The target is a potassium transporter from Thermodesulfobacteriota.

Target sequence: MLVVDRDPAGLAAARDLGVETRRAEAVAFLRDHLGDHPPDWIVPAVPFHLAAAWCLEELGPGLVRHPIPPAVERAVPNPFRAAEDELYASHATWRCPPDCPEPADRCTVTGKPRPGDLFRLLAELDVPPFRPFVLRSHQLAPGVGGYRPETLLALRDALAAHTGPALLATACRCHGVVTGVLRTG

Starting binder sequence: METEQQRRYREIAAKSDLTLLVDDPDFARAVILRLLRAARGEPPSSSDYTPSAGSSFLSQFRNL

Predicted structure:
């Protein structure tokens, strides 16, 4: 396990737990290390949409932030619009238990089947002219989400082959974040 | 007795090369402790959870 943090205090805390550390900003670390000896799993633990920030860095200036249309906000469960270009969605109106195992067939809180897996719902959004591009976050441990470097690279490559507005999302079965972007070619 | 899901968590946490990209030491500590516990085949613990002053509904999206 490697912990990457730009803050020396966060590195000291990780070292006290016996974990290998590296001082770097998250997006810069991905830019420099995904092409050479990538990890098996990337675990985002940052207060921003990491996959989107990385794609913007990789494909800029040909990729810019773009407002999300209100039709997307109406099409996702329990929307929270954080900015013109950033939308959170969740099947929950509550704070989920941190130990939820994300069962495939039901919510642990309600005991009822999900309306659908959120990563699939977001991939199926039909709000022309926007194209959805969705990265699935997998539960690696209770309350810990992650994704494969190869899947993140494939997301970038799919977005690079697109021209026009897009919905760039990361989601698990229950929660998701959507960033509006424009691929200018 | 370890469940199939706890076995999967242990295999990922103990046998995979994981890179944590962090920007909050309290949240990072919680994630590290959960992964270390999973690597040992242990169930999650409430002691691995430390509420921060900025804890909110949005905190559950930090793993995305």
């Amino acid at each position: 396990m490697l912990v990457v943090d730009r803050d020396p205090a966060g590195l000291a805390a990780a070292r006290d737990l016996g974990v290998e550390t590296r001082r770097a900003e998250a997006v810069a670390f991905l830019r420099d290390h995904l092409g050479d000896h990538p990890p098996d799993w990337i675990v985002p633990a940052v207060p921003f949409h990491l996959a989107a920030a990385w794609c913007l860095e990789e494909l800029g200036p040909g990729l810019v932030r773009h407002p999300i249309p209100p039709a997307v906000e109406r099409a996702v469960p329990n929307p929270f619009r954080a900015a013109e270009d950033e939308l959170y969605a969740s099947h929950a109106t509550w704070r989920c238990p941190p130990d939820c195992p994300e069962p495939a067939d039901r919510c642990t809180v309600t005991g009822k089947p999900r309306p659908g897996d959120l990563f699939r719902l977001l991939a199926e959004l039909d709000v022309p002219p926007f194209r959805p591009f969705v990265l699935r976050s997998h539960q690696l441990a209770p309350g810990v989400g992650g994704y494969r470097p190869e899947t993140l690279l494939a997301l970038r490559d799919a977005l690079a082959a697109h021209t026009g507005p897009a919905l760039l999302a990361t989601a698990c079965r229950c929660h998701g974040v959507v960033t509006g972007v424009l691929r200018t070619g | 007795m370890e469940t199939e899901q706890q076995r999967r968590y242990r295999e990922i946490a103990a046998k995979s090369d994981l890179t944590l990209l962090v920007d909050d030491p309290d949240f990072a500590r919680a994630v590290i402790l959960r992964l270390l516990r999973a690597a040992r085949g242990e169930p999650p613990s409430s002691s691995d959870y430390t509420p921060s002053a900025g804890s909110s509904f949005l905190s559950q999206f930090r793993n995305l």

All structures and binding effects here are computed predictions, untested by experiment.

## Variant 1

What consequence do L20->M and F61->V have for binding?

Prediction: Binding weakens, so the starting design remains the parent sequence. Binder strand position 20 trades target M1 for A45, while the smaller V61 keeps target Y88 and H175 but loses A89 and G176. Either edit could be responsible.

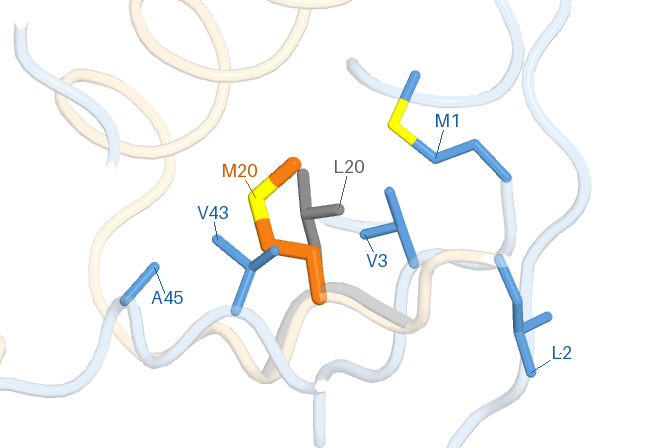
L20->M near target M1, V3, V43 and A45, with the old side chain gray, the new one orange and target residues blue. Throughout, dashed lines are the polar contacts of just the one model drawn; some don't hold up in repeat predictions, and the text doesn't count them.

## Variant 2

Would I32->W and L36->V tighten or loosen the grip on the target?

Prediction: Loosen it greatly. In the binder's second helix, I32 nestles among target M1, V3, A14 and L17. Tryptophan reaches V19 but gives up V3 and A14, perhaps because it is too bulky. Binder position 36 also loses target M1.

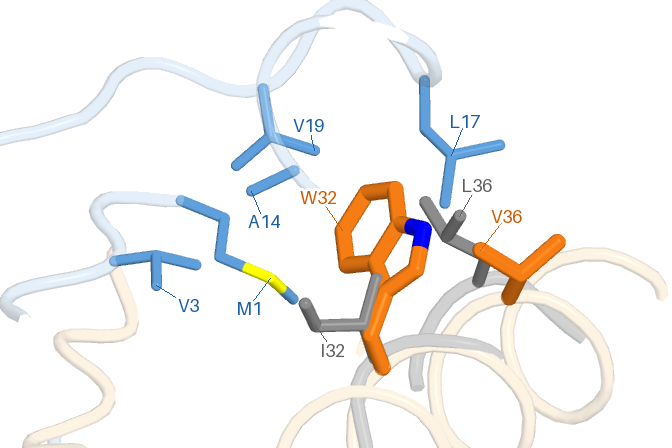
I32->W and L36->V with target M1, V3, A14, L17 and V19.

## Variant 3

What would you expect from applying L18->F and V22->L?

Prediction: Expect weaker binding, likely. On the binder strand, F18 keeps target W41 and adds L140, while L22 loses target D5 and A45. Backbone pairing survives at both positions, suggesting a problem of side-chain fit.

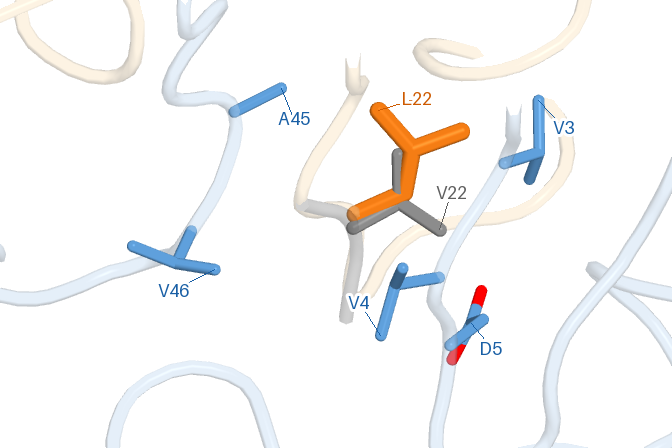
V22->L beside target V3, V4, D5 and A45.

## Variant 4

With L18->S and Y49->F, would the complex be more or less stable?

Prediction: Less stable. Binder position 49 still touches target P98, but the small, polar S18 no longer reaches target W41. Losing that hydrophobic contact is a plausible cause.

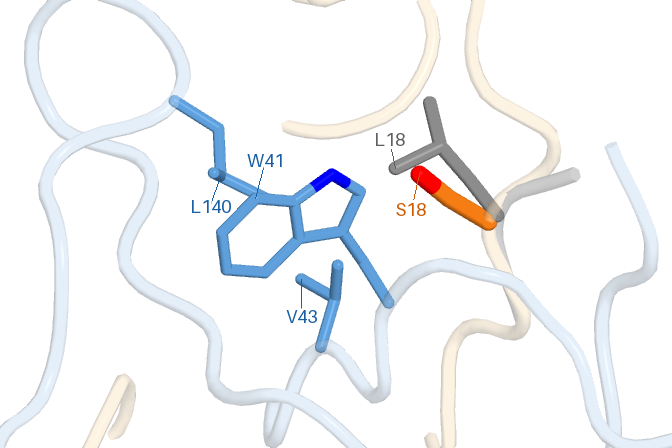
L18->S near target W41, V43 and L140.

## Variant 5

How do A38->D and Q60->S affect binding?

Prediction: Binding becomes much weaker. In the parent sequence, A38 grazes target A141, and Q60 hydrogen-bonds to the backbone of target C96. The variant cannot be placed reliably on the target, so there are no new contacts to explain the loss.

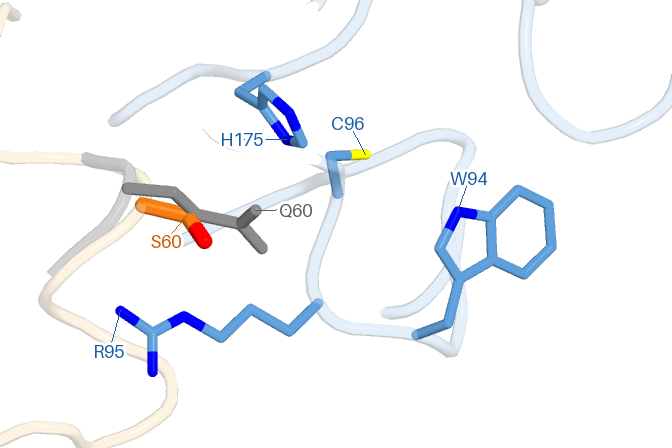
Q60->S with target W94, R95, C96 and H175.

## Variant 6

Would L20->V and P44->T tighten or loosen the grip?

Prediction: Neither, likely, and the parent sequence stays. Binder V20 loses target V3 but retains M1, V43 and its backbone pairing. Binder T44 only brushes target D99 and P142, where proline rests more fully. These losses appear tolerable.

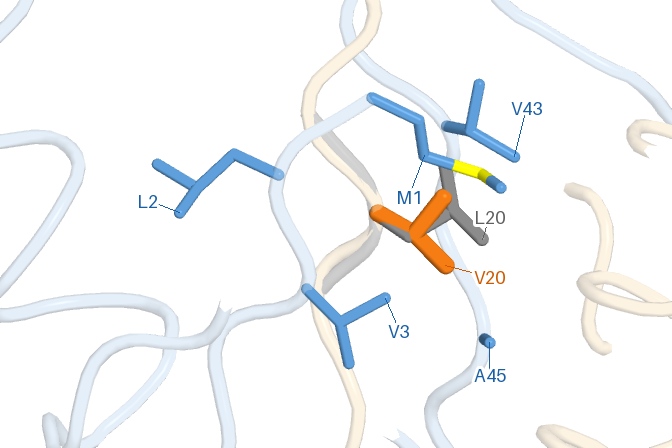
L20->V among target M1, L2, V3 and V43.

## Variant 7

What would you expect if the binder carried Y9->Q and F61->L?

Prediction: Expect stronger binding, probably. Both edits enter the parent sequence. In the binder's first helix, Q9 gives up target A141 and P142 but keeps a hydrogen bond to Q139 and also bonds to its backbone. Binder L61 touches target Y88 and H175, as V61 does in variant 1. The added polar bonding may help, though neither edit is tried alone.

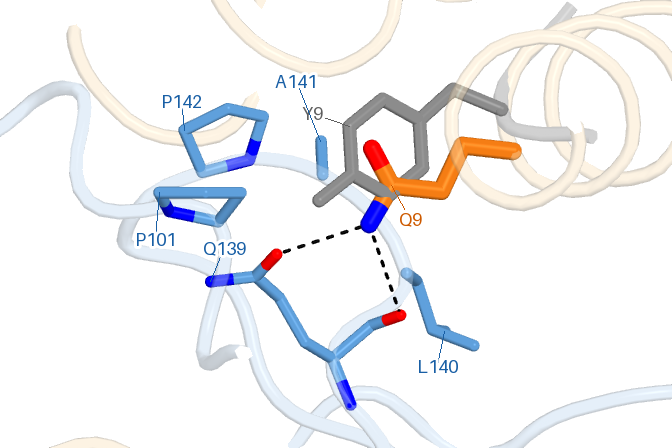
Y9->Q beside target Q139, L140, A141 and P142.

## Variant 8

Would I12->F and L18->Y make the complex more or less stable?

Prediction: Far less stable. Binder position 12 stays against target W41, and Y18 adds target M1, V43 and L140. However, binder Q5 and Q9 lose hydrogen bonds around target P101 and Q139. The new rings may crowd W41 and displace the binder's first helix.

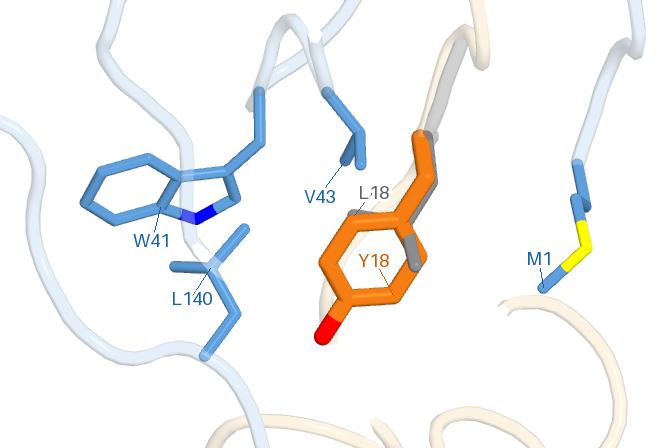
L18->Y among target M1, W41, V43 and L140.

## Variant 9

What consequence does I32->S have for binding?

Prediction: Binding becomes weaker. Serine loses target A14 and only skims M1, V3 and L17, which isoleucine covers. Together with variant 2, this suggests that the patch suits a medium-sized hydrophobic side chain.

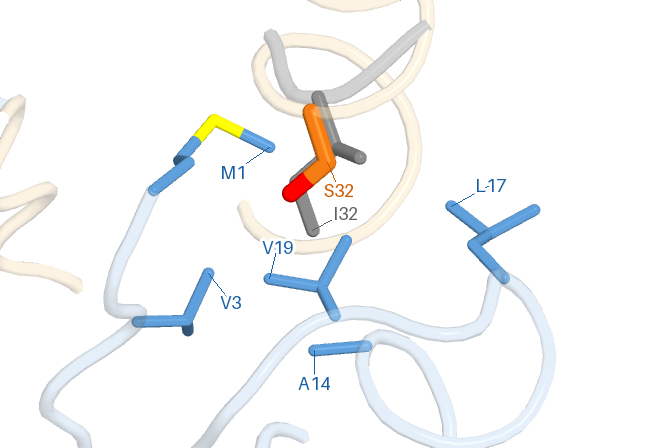
I32->S facing target M1, V3, A14 and L17.

## Variant 10

Would A30->F tighten or loosen the binder's hold?

Prediction: Tighten it, and F30 joins the parent sequence. Alanine makes no lasting target contact, whereas phenylalanine reaches from the second helix to target P98 and G143. Proline and glycine offer good surfaces for an aromatic ring, which probably explains the gain. Binder R34 also gains a salt bridge to target D99.

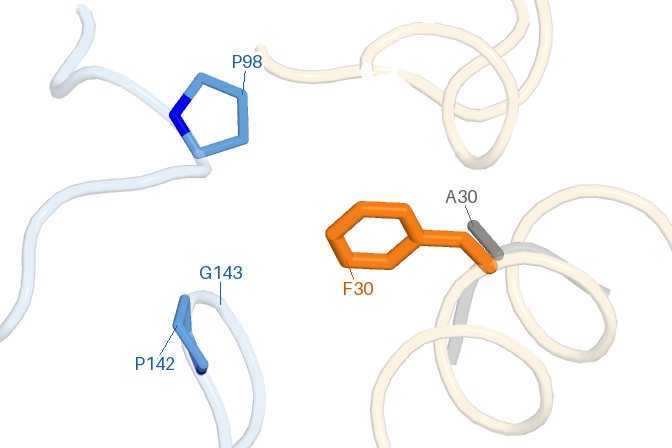
A30->F near target P98, P142 and G143.

## Variant 11

What would you expect from D17->N together with V22->L?

Prediction: Expect weaker binding, likely. Binder N17 removes a negative charge near target D40 and keeps the backbone hydrogen bonds, while position 22 still meets target V3, V4 and D5. The contacts do not explain the decline, although V22->L also features in variant 3.

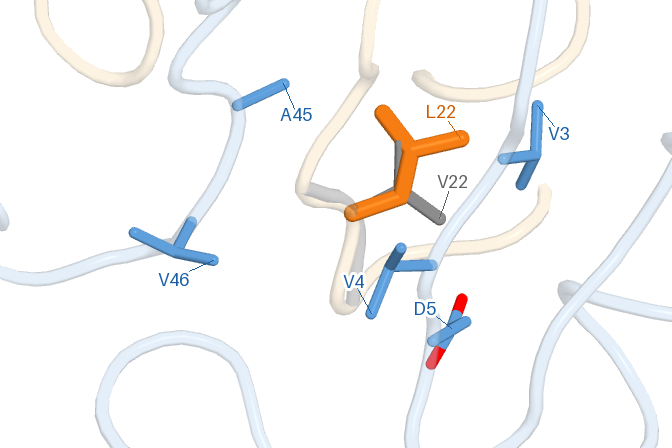
V22->L alongside target V3, V4 and D5.

## Variant 12

If L18->R and L35->T went in, would the complex be more or less stable?

Prediction: Much less stable. Binder position 18 exchanges target W41 for L140, and T35 keeps target M1 but loses L140 and V144. Both edits bring polar groups to a hydrophobic surface, a likely cost.

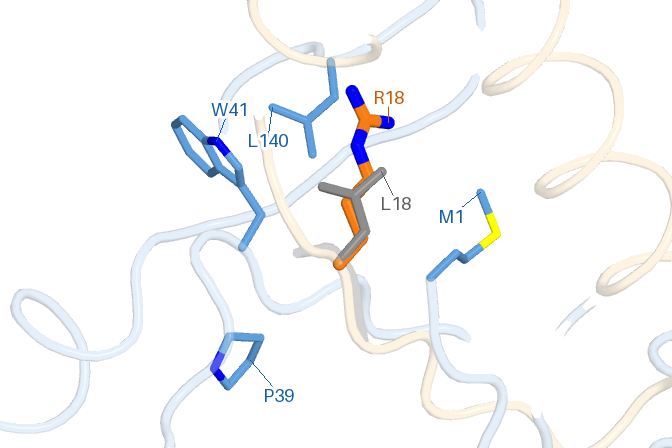
L18->R with target M1, P39, W41 and L140.

## Variant 13

What do L33->M and P44->F do to binding?

Prediction: Binding weakens. Binder position 33 still lies against target L17. Binder F44 retains target P142 but loses D99, which also loses its salt bridge to binder R34. A bulky ring may disturb this loop more than the threonine of variant 6, though M33 could contribute.

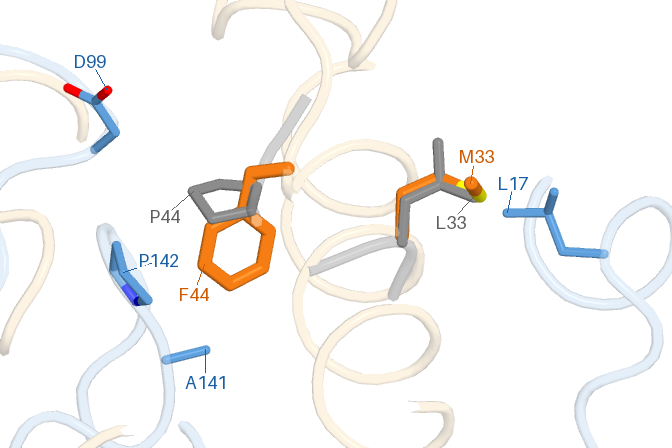
P44->F and L33->M with target L17, D99 and P142.

## Variant 14

Would L18->M and G54->L tighten or loosen the grip?

Prediction: Tighten it, and the parent sequence takes both edits. Binder M18 keeps target W41 and adds L140. Binder L54 meets target P98 and makes a backbone hydrogen bond to R95, where glycine has no persistent contact. Binder R62 also gains backbone pairing with target A45.

Reaching L140 is not enough by itself, since F, Y and R at position 18 do so too. Flexible, nonpolar methionine may fit better, or L54 may supply the gain.

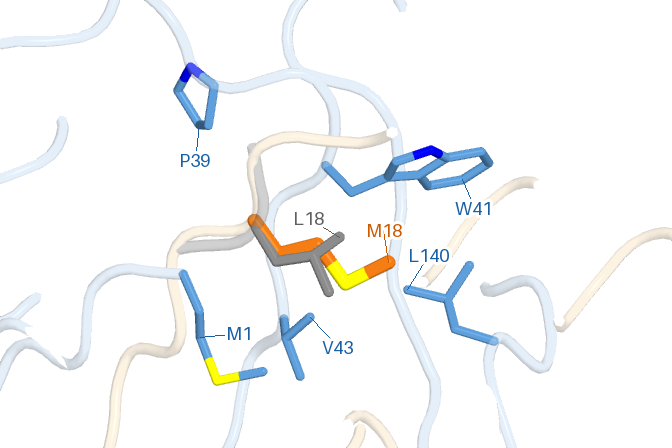
L18->M among target M1, W41, V43 and L140.

## Variant 15

What would you expect if S16->P were applied?

Prediction: Expect much weaker binding, likely. Binder S16 rests against target D40, a contact that proline loses. Binder Q9 also loses target L140 and its bond to the Q139 backbone. Proline's rigidity may reshape the loop joining the first helix to the strand.

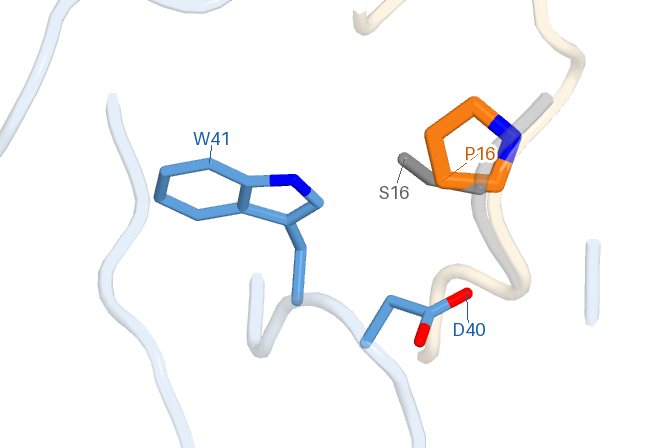
S16->P beside target D40 and W41.

## The resulting design

The best design comes from variant 14 and carries Y9->Q, L18->M, A30->F, G54->L and F61->L. It is predicted to bind far better than the start.

Final binder sequence: METEQQRRQREIAAKSDMTLLVDDPDFARFVILRLLRAARGEPPSSSDYTPSALSSFLSQLRNL

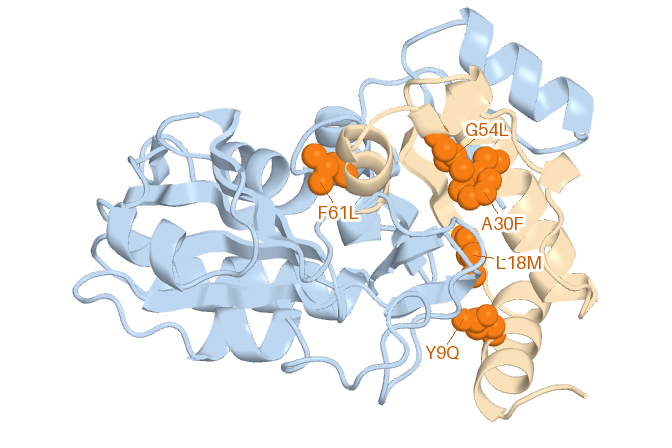
The final complex, with the target pale blue, the binder pale orange and side chains that differ from the start as orange spheres.

## What this target wants

The predictions favor a binder whose residues 17 to 22 pair backbones with target L2, V4 and the stretch from D40 to A45. Along that segment they favor methionine or leucine at 18 against target W41, leucine or valine at 20, and valine at 22. Aliphatic side chains at binder positions 32 and 35 cover the hydrophobic surface around target M1.

Near target P98, an aromatic ring at binder position 30 has the clearest support, being an improvement from a lone edit. Binder Q9, hydrogen-bonded to target Q139, is favored together with L61 against target Y88. Binder L54 is favored together with M18.

The predictions argue against proline at binder position 16 and serine at 32. With less certainty, because the edits come in pairs, they also disfavor aromatic or polar residues at 18, leucine at 22, tryptophan at 32, threonine at 35, and A38->D combined with Q60->S.